# Designing a nanobody against a DUF2007 domain-containing protein

Target, a DUF2007 domain-containing protein from Desulforamulus: MFCPKCKCEYREGFTVCADCKIQLVDELQEEIPQNKEYIQYVYIMSSLNPGEITFIKSILESENITYYIKGENNLYTPLTEPARVMVSKEQAELVKVLLREL

Starting nanobody, numbered sequentially along the chain: QVQLVESGGGSVQAGGSLRLSCAASGQTSNIKAMGWFRQAPGKEREGVAALTTRTGRTYYADSVKGRFTVSLDNAKNTVYLQMNSLKPEDTALYYCAALARRYDYYDDINFEVYWGQGTQVTVSA

Predicted complex (target, then binder):
Amino acid sequence: MFCPKCKCEYREGFTVCADCKIQLVDELQEEIPQNKEYIQYVYIMSSLNPGEITFIKSILESENITYYIKGENNLYTPLTEPARVMVSKEQAELVKVLLREL
Amino acid sequence: QVQLVESGGGSVQAGGSLRLSCAASGQTSNIKAMGWFRQAPGKEREGVAALTTRTGRTYYADSVKGRFTVSLDNAKNTVYLQMNSLKPEDTALYYCAALARRYDYYDDINFEVYWGQGTQVTVSA
């Protein structure tokens, strides 16, 4: 399954792109304009800790937040670059409040 | 330092119920959220349910909404997961996790996460 906007591949069982909040497709269509409904992302937080990222992801997914983790693979390599939580511009203030209220 | 001890796992037939417990001890005052995660063989660890300790706000994975309930006993520093209408797909190693606010020199939102050892839940068809 693929996101037609960001082109990310998802495992079987997913129906919506977590980053773009749009329906996944079985096959990418090359003629769809990629930026027609382009979502702007803003930075929320960084972490070198895979457990922190996993916990934050569960909260964001429960709240139907459009997000992605920039550099998530870095968490499984030498600790030189953190993973970054990126959230849609429309939901960024909600997420900042949500995390601050913790 | 925070220690988490899970209990309540076991085997049950589909449609059954189990209640997991996770007792937190140590420096628990900075814990801001507690939750349950699970990992089935060959799959990534995924969030199941969590709640905030100050406000009691709850979070659930879509796959468990309406079937699982997370709750907290503040007096015992113990989080529970009531799992009803269990399905074979719920079979996994269940971990308790605690999210603690970390005070650091960066003006960023930062958390430290503590994990339990896990408790096995097996649901037979």
């Amino acid at each position: 399954m693929f996101c037609p906007k960001c082109k990310c591949e998802y495992r079987e069982g997913f129906t919506v792109c977590a980053d773009c909040k749009i329906q996944l497709v079985d096959e990418l269509q090359e003629e769809i304009p990629q930026n027609k409904e382009y979502i702007q992302y803003v930075y929320i937080m960084s972490s070198l800790n895979p457990g922190e990222i996993t916990f934050i992801k569960s909260i964001l997914e429960s709240e139907n937040i459009t997000y992605y983790i920039k550099g998530e693979n870095n968490l499984y390599t030498p600790l030189t670059e953190p993973a970054r939580v990126m959230v849609s511009k429309e939901q960024a203030e909600l997420v900042k409040v949500l995390l601050r209220e913790l | 330092q925070v220690q988490l001890v899970e209990s309540g796992g076991g085997s049950v037939q589909a449609g059954g119920s189990l209640r997991l417990s996770c007792a937190a001890s140590g420096q628990t005052s900075n814990i801001k959220a507690m939750g349950w995660f699970r990992q089935a063989p060959g799959k990534e660890r995924e969030g199941v349910a969590a709640l905030t300790t100050r406000t009691g706000r709850t979070y659930y994975a879509d796959s468990v909404k309406g079937r699982f309930t997370v709750s907290l006993d503040n007096a015992k520093n113990t989080v529970y997961l009531q799992m009803n209408s269990l399905k074979p797909e719920d079979t996994a190693l269940y971990y308790c996790a605690a999210l603690a606010r970390r005070y650091d020199y960066y003006d960023d939102i930062n958390f430290e996460v503590y994990w339990g050892q896990g408790t096995q839940v097996t649901v037979s068809a």

All structures and effects on binding described here are computed, not measured.

## 1. Leu99Val

Problem: What happens when Leu99, in the binder's CDR3, is shortened to valine?

Solution: The variant is expected to be a weaker binder than its parent, the starting design. Leu99 rests against Phe55 in a target helix, whereas the valine variant cannot be placed with confidence. Valine is also hydrophobic, but it may fall short of the ring.

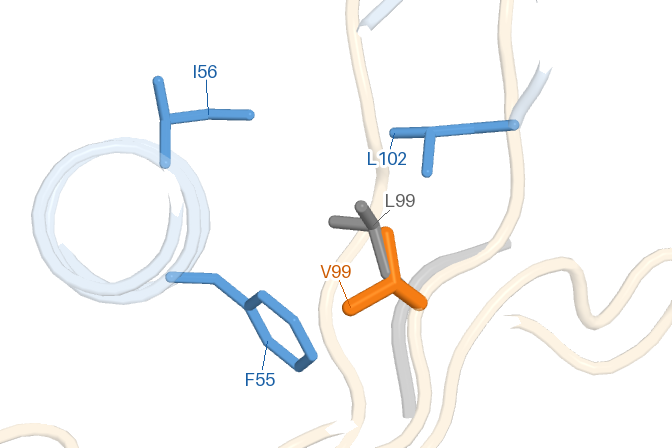
Leu99Val laid onto the parent's pose near target Phe55, Ile56 and Leu102, with the old side chain gray, the new one orange and target residues blue. Only one of the repeated predictions is pictured each time, with dashes for its possible hydrogen bonds; a bond that most other predictions lack is treated as absent in the text.

## 2. Gly35Asp

Problem: How does the binder respond to aspartate in place of Gly35 in CDR1?

Solution: Gly35Asp is expected to hurt. The glycine only grazes target Phe55, and the variant has no reliable pose. A carboxylate here would probably crowd the ring and be shut away from water.

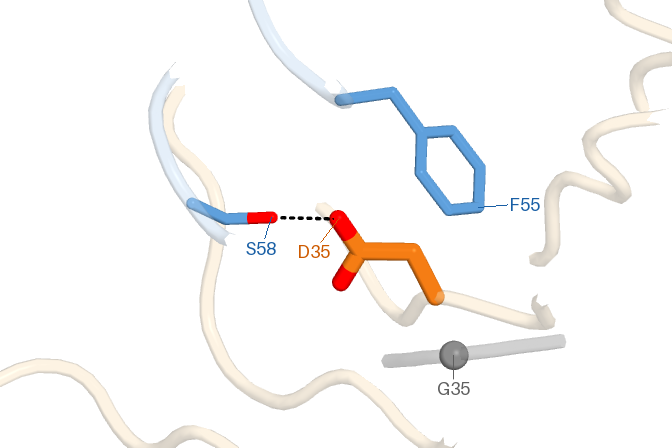
Gly35Asp beside target Phe55 and Ser58.

## 3. Leu99Asp

Problem: What does an acidic side chain, aspartate, do at binder position 99?

Solution: This variant scores below the parent. Leucine's contact with target Phe55 gives way to an uncertain binding mode. Aspartate resembles leucine in shape, so its charge is the likely difficulty beside a nonpolar surface.

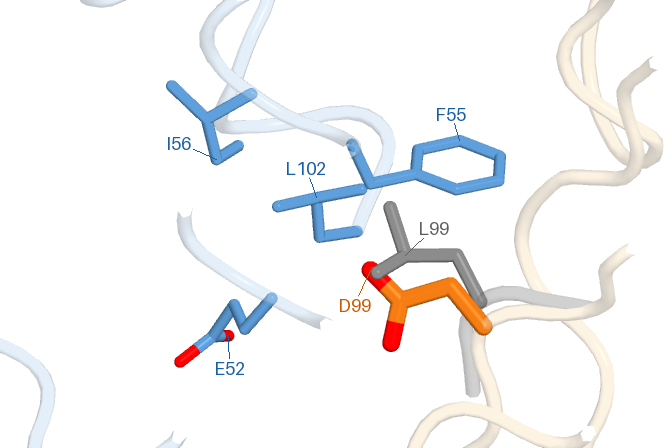
Leu99Asp with target Glu52, Phe55, Ile56 and Leu102.

## 4. Leu99Phe

Problem: And if the binder's Leu99 becomes an aromatic phenylalanine?

Solution: A weaker binder is expected, and Leu99 stays. Again no dependable pose emerges. Phenylalanine could in principle stack with target Phe55, but taken with the valine and aspartate variants, the result suggests that this site selects for size and shape as well as hydrophobicity.

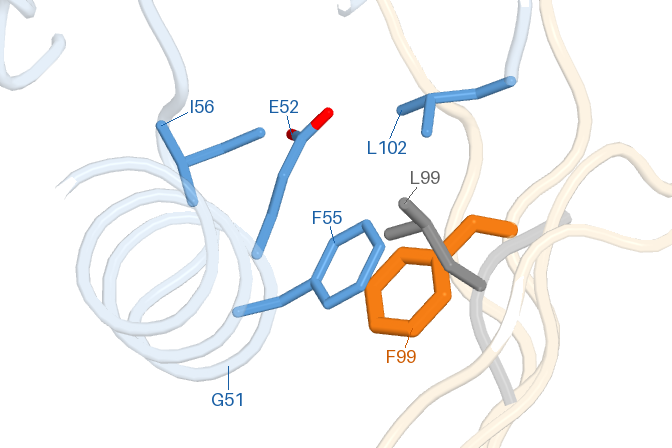
Leu99Phe among target Gly51, Glu52, Phe55, Ile56 and Leu102.

## 5. Ile109Leu

Problem: Does it matter whether CDR3 carries isoleucine or leucine at position 109?

Solution: Ile109Leu scores about level with the parent and is not kept. Isoleucine lies against the target's own Leu99, and leucine holds that contact while also reaching target Arg100. The two isomers appear to serve equally well.

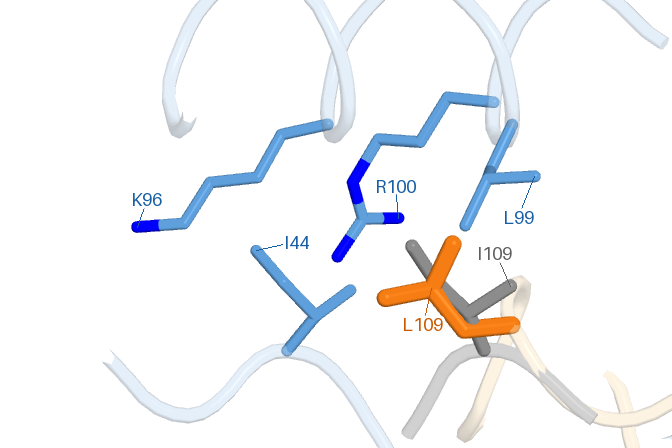
Ile109Leu near target Ile44, Lys96, Leu99 and Arg100.

## 6. Thr52Ile

Problem: What follows from replacing Thr52 in CDR2 with the nonpolar isoleucine?

Solution: Little change in binding is expected, so the parent stands. The pose shifts, and the side chain trades target Leu102 for Glu101. Binder Lys65 gains a hydrogen bond to the backbone of target Ser62. Meanwhile, binder Ile109 and Trp115 leave target Leu99 and Gly51, and the backbone of binder Phe111 loses its hydrogen bond to target Glu52. Gains and losses seem to cancel.

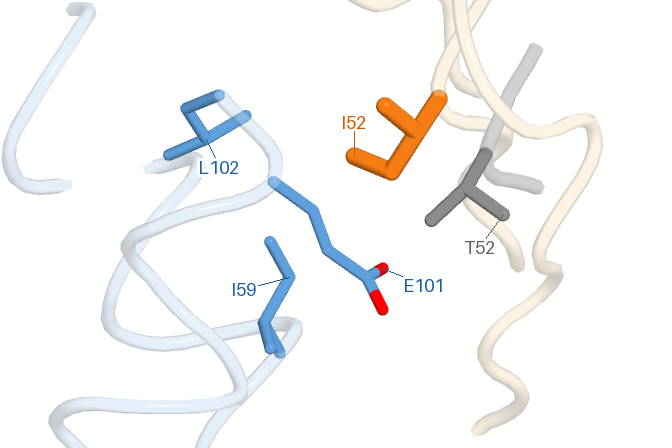
Thr52Ile with target Ile59, Glu101 and Leu102.

## 7. Ala97Val

Problem: What is the effect of enlarging Ala97, at the base of CDR3, to valine?

Solution: The mutation is expected to hurt. Alanine's methyl group sits against target Phe55, and with valine the complex is no longer confidently modelled. There is probably too little room for a branched side chain.

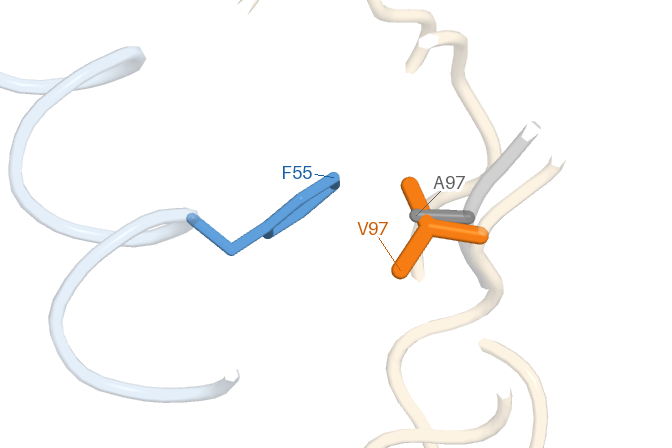
Ala97Val next to target Phe55.

## 8. Phe111Lys

Problem: How does the design fare when Phe111 in CDR3 becomes a positively charged lysine?

Solution: The variant is expected to be a much stronger binder and becomes the parent. Phenylalanine lies against target Glu52, Ile56 and Leu102, with a backbone hydrogen bond to Glu52. Lysine still lies along Glu52 but also forms a salt bridge with it, and its backbone now bonds to target Asn49.

The pose shifts too. Binder Thr52 and Thr55 meet target Glu101, Thr55 with a hydrogen bond, while binder Ala50, Ile109 and Trp115 lose their packing. Pairing the charge of Glu52 is a plausible source of the gain, though the new pose may contribute.

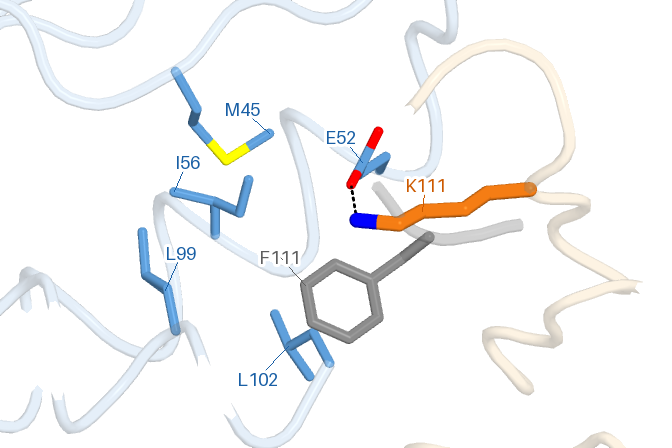
Phe111Lys with target Met45, Glu52, Ile56, Leu99 and Leu102.

## 9. Lys32Arg, Ala33Gly and Val113Ala

Problem: What comes of combining Lys32Arg and Ala33Gly in CDR1 with Val113Ala in CDR3?

Solution: The combination is expected to make little difference and is set aside. Arginine, like lysine, rests on target Leu102. Gly33 and Ala113 both loosen their hold on target Phe55, although Ala113 still meets Gly51. In exchange, binder Ala50 reaches Phe55 and Trp115 reaches target Thr54. A level result can hide opposing effects.

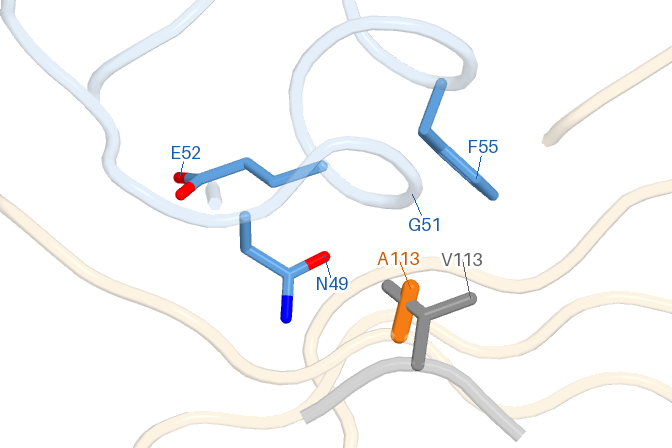
Val113Ala near target Asn49, Gly51, Glu52 and Phe55.

## 10. Thr52Asp

Problem: What does aspartate do in place of the binder's Thr52?

Solution: Thr52Asp scores below the parent. Threonine sits against target Glu101, whereas aspartate merely brushes Leu98 and Leu102. Binder Thr55 also loses its packing and hydrogen bond with Glu101. Since uncharged isoleucine is tolerated here in the earlier parent, repulsion between the two carboxylates is a reasonable explanation.

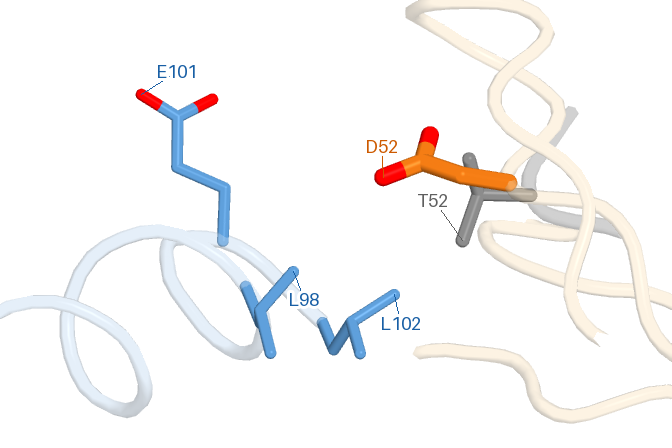
Thr52Asp beside target Leu98, Glu101 and Leu102.

## 11. Lys32Arg, Arg57Gly and Tyr59Ser

Problem: What if Lys32Arg is joined by Arg57Gly and Tyr59Ser in CDR2?

Solution: A much weaker binder is expected. Arg32 stays on target Leu102, but Gly57 gives up the salt bridge to target Glu63 and the contact with Leu98. Tyr59 spans target Ile59, Ser62, Glu63 and Leu98, while serine hardly reaches the surface. Binder Tyr60 and Lys65 lose their hydrogen bonds to Ser62, and Thr52 leaves target Glu101. Stripping CDR2 of two large side chains probably does the damage, though their shares cannot be separated.

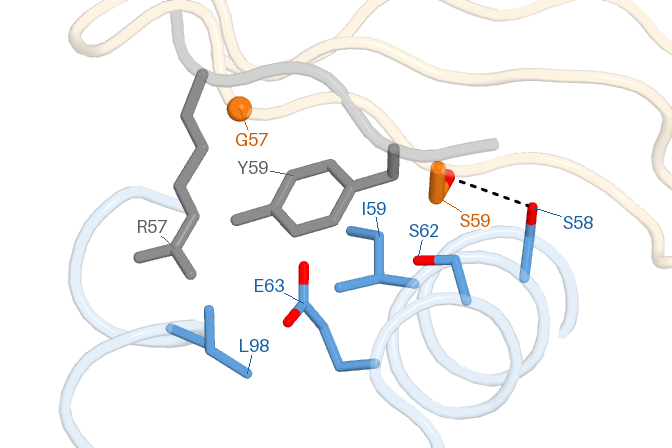
Tyr59Ser and Arg57Gly with target Ser58, Ile59, Ser62, Glu63 and Leu98.

## 12. Leu99Glu

Problem: How does glutamate behave at binder position 99?

Solution: The variant scores far below the parent. Leucine now touches target Glu52, Phe55 and Leu102. Glutamate keeps the first two contacts but brings its negative charge close to that of Glu52. Repulsion and the loss of nonpolar surface are the likely costs.

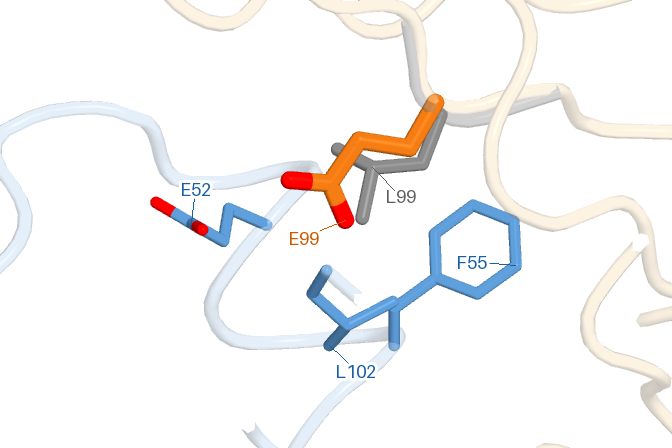
Leu99Glu near target Glu52, Phe55 and Leu102.

## 13. Lys32Arg

Problem: What does Lys32Arg in CDR1 do on its own?

Solution: It is expected to help, and the variant becomes the parent. Arginine keeps lysine's contact with target Leu102 and adds a hydrogen bond to the backbone of Glu101. The charge is unchanged, so the benefit probably comes from the reach and hydrogen-bonding geometry of the guanidinium group. In variants 9 and 11, the accompanying mutations seem to mask or prevent this gain.

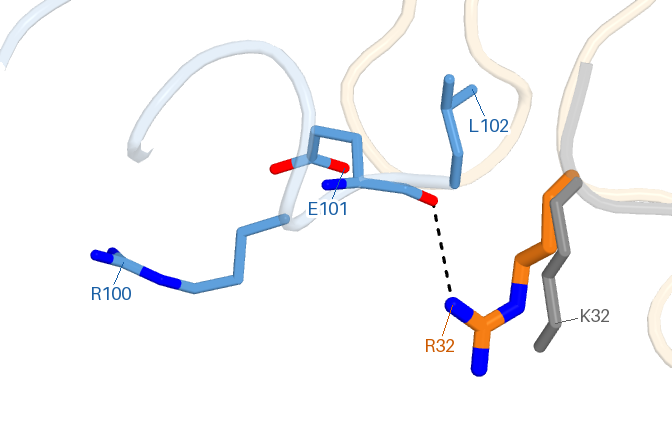
Lys32Arg with target Arg100, Glu101 and Leu102.

## 14. Thr55Arg, Ala97Tyr and Lys111Ser

Problem: What results from Thr55Arg in CDR2 together with Ala97Tyr and Lys111Ser in CDR3?

Solution: The set is expected to hurt badly. In the parent, Thr55 meets target Glu101, Ala97 meets Phe55, and Lys111 pairs with Glu52. The variant has no trustworthy pose. Serine cannot form that salt bridge, and tyrosine is bulkier than the valine already tried at 97. Both are suspects, but none of the three mutations is tested alone.

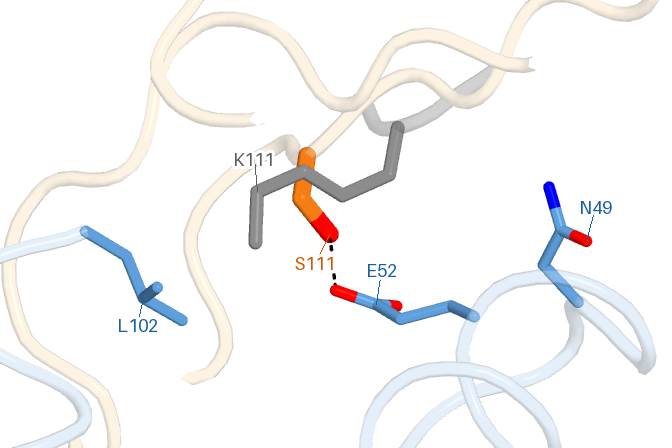
Lys111Ser near target Asn49, Glu52 and Leu102.

## 15. Met34Ile, Ala50Pro and Ala100Gln

Problem: How do Met34Ile in CDR1, Ala50Pro in CDR2 and Ala100Gln in CDR3 act together?

Solution: The variant is expected to be a stronger binder, and all three mutations carry forward. Ala50 only skims target Phe55, while proline settles against both Phe55 and Ser58. Position 34 remains marginal to Phe55, and position 100 makes no lasting target contact with either side chain.

Elsewhere, binder Arg54 gains a salt bridge to target Glu101, and binder Arg101 and Trp115 meet target Leu102 and Thr54, although binder Arg57 leaves Leu98. Proline's ring may fill a gap, but the other mutations could act by shaping the loops, so the credit belongs to the set.

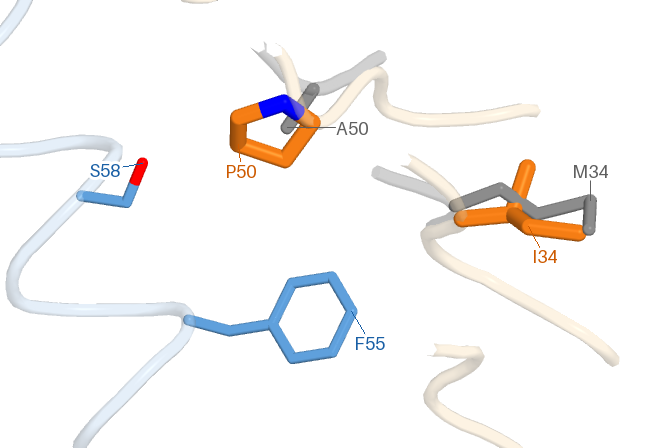
Ala50Pro and Met34Ile with target Phe55 and Ser58.

## 16. Arg32Ile, Arg57Tyr and Val113Thr

Problem: What happens with Arg32Ile in CDR1, Arg57Tyr in CDR2 and Val113Thr in CDR3?

Solution: Together they score below the parent. Ile32 still touches target Leu102 but cannot make arginine's hydrogen bonds to the backbone of Glu101 and Leu102. Tyr57 replaces the salt bridge to target Glu63 with a glancing contact, and binder Leu99 and Arg101 come away from Leu102. Thr113 exchanges its contact with target Phe55 for a hydrogen bond to Asn49, and binder Thr52 gains one to Glu101. These new bonds apparently do not cover the losses.

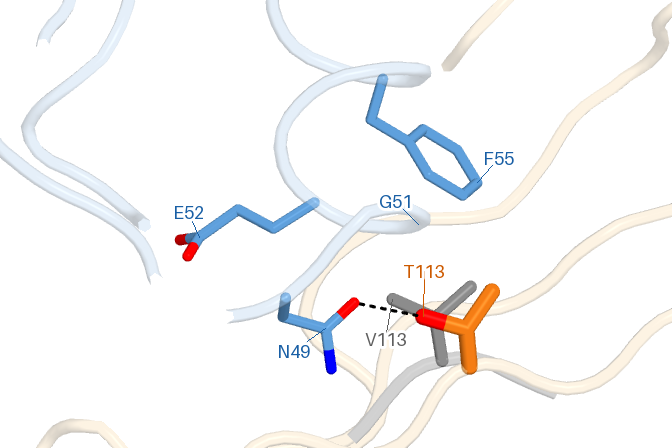
Val113Thr near target Asn49, Gly51, Glu52 and Phe55.

## 17. Tyr59Ala, Ala97Asp and Glu112Asn

Problem: Where does Tyr59Ala in CDR2 lead when combined with Ala97Asp and Glu112Asn in CDR3?

Solution: This variant is expected to be a far weaker binder and is dropped. Of the broad patch that tyrosine covers, alanine retains only target Ser62. Asp97 puts a charge against target Phe55, while position 112 stays at the fringe of Asn49.

Binder Pro50 moves from Phe55 to target Ile59, Arg54 loses its salt bridge to Glu101, and Lys65 loses its bond to Ser62. Binder Phe37 and Thr55 gain contacts with target Ser58 and Glu101. The missing tyrosine and the charge at 97 are both plausible causes of the decline.

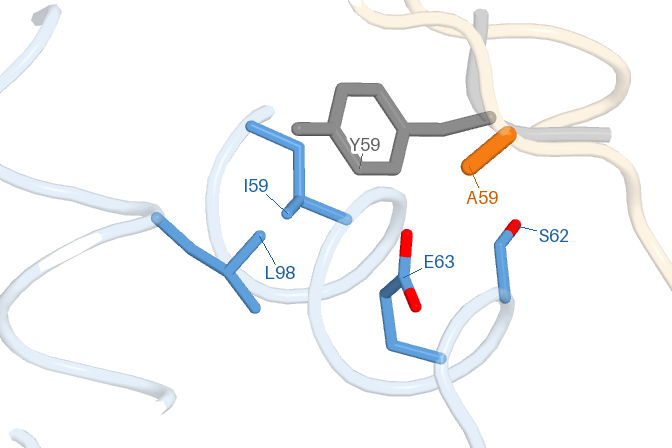
Tyr59Ala with target Ile59, Ser62, Glu63 and Leu98.

## The final design

Variant 15 is the best overall, carrying Lys32Arg, Met34Ile, Ala50Pro, Ala100Gln and Phe111Lys. It is expected to be a much stronger binder than the starting design, and its interface is predicted with confidence.

Final sequence: QVQLVESGGGSVQAGGSLRLSCAASGQTSNIRAIGWFRQAPGKEREGVAPLTTRTGRTYYADSVKGRFTVSLDNAKNTVYLQMNSLKPEDTALYYCAALQRRYDYYDDINKEVYWGQGTQVTVSA

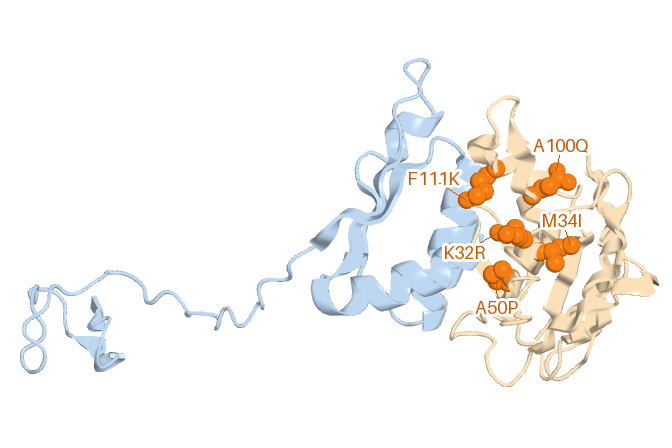
The whole final complex, with the target pale blue, the binder pale orange and the side chains that differ from the start as orange spheres.

## What this target wants

The predictions favor a snug, nonpolar setting for target Phe55, supplied by binder Ala33, Phe37, Pro50, Ala97, Leu99 and Val113. Position 97 appears to need a small side chain, and leucine outscores every alternative tried at 99.

Around that core, they favor positive side chains facing the target's acids: Lys111 at Glu52, Arg57 at Glu63 and Arg54 at Glu101. Binder Arg32 adds hydrogen bonds to the backbone of target Glu101 and Leu102, and Tyr59 covers the patch from target Ile59 to Glu63, along with Leu98. Of these, Lys111 and Arg32 have the firmest support, because each is tested alone.

The predictions disfavor acids at binder positions 35, 52 and 99, extra bulk at 97, and combinations that remove Arg57 or Tyr59.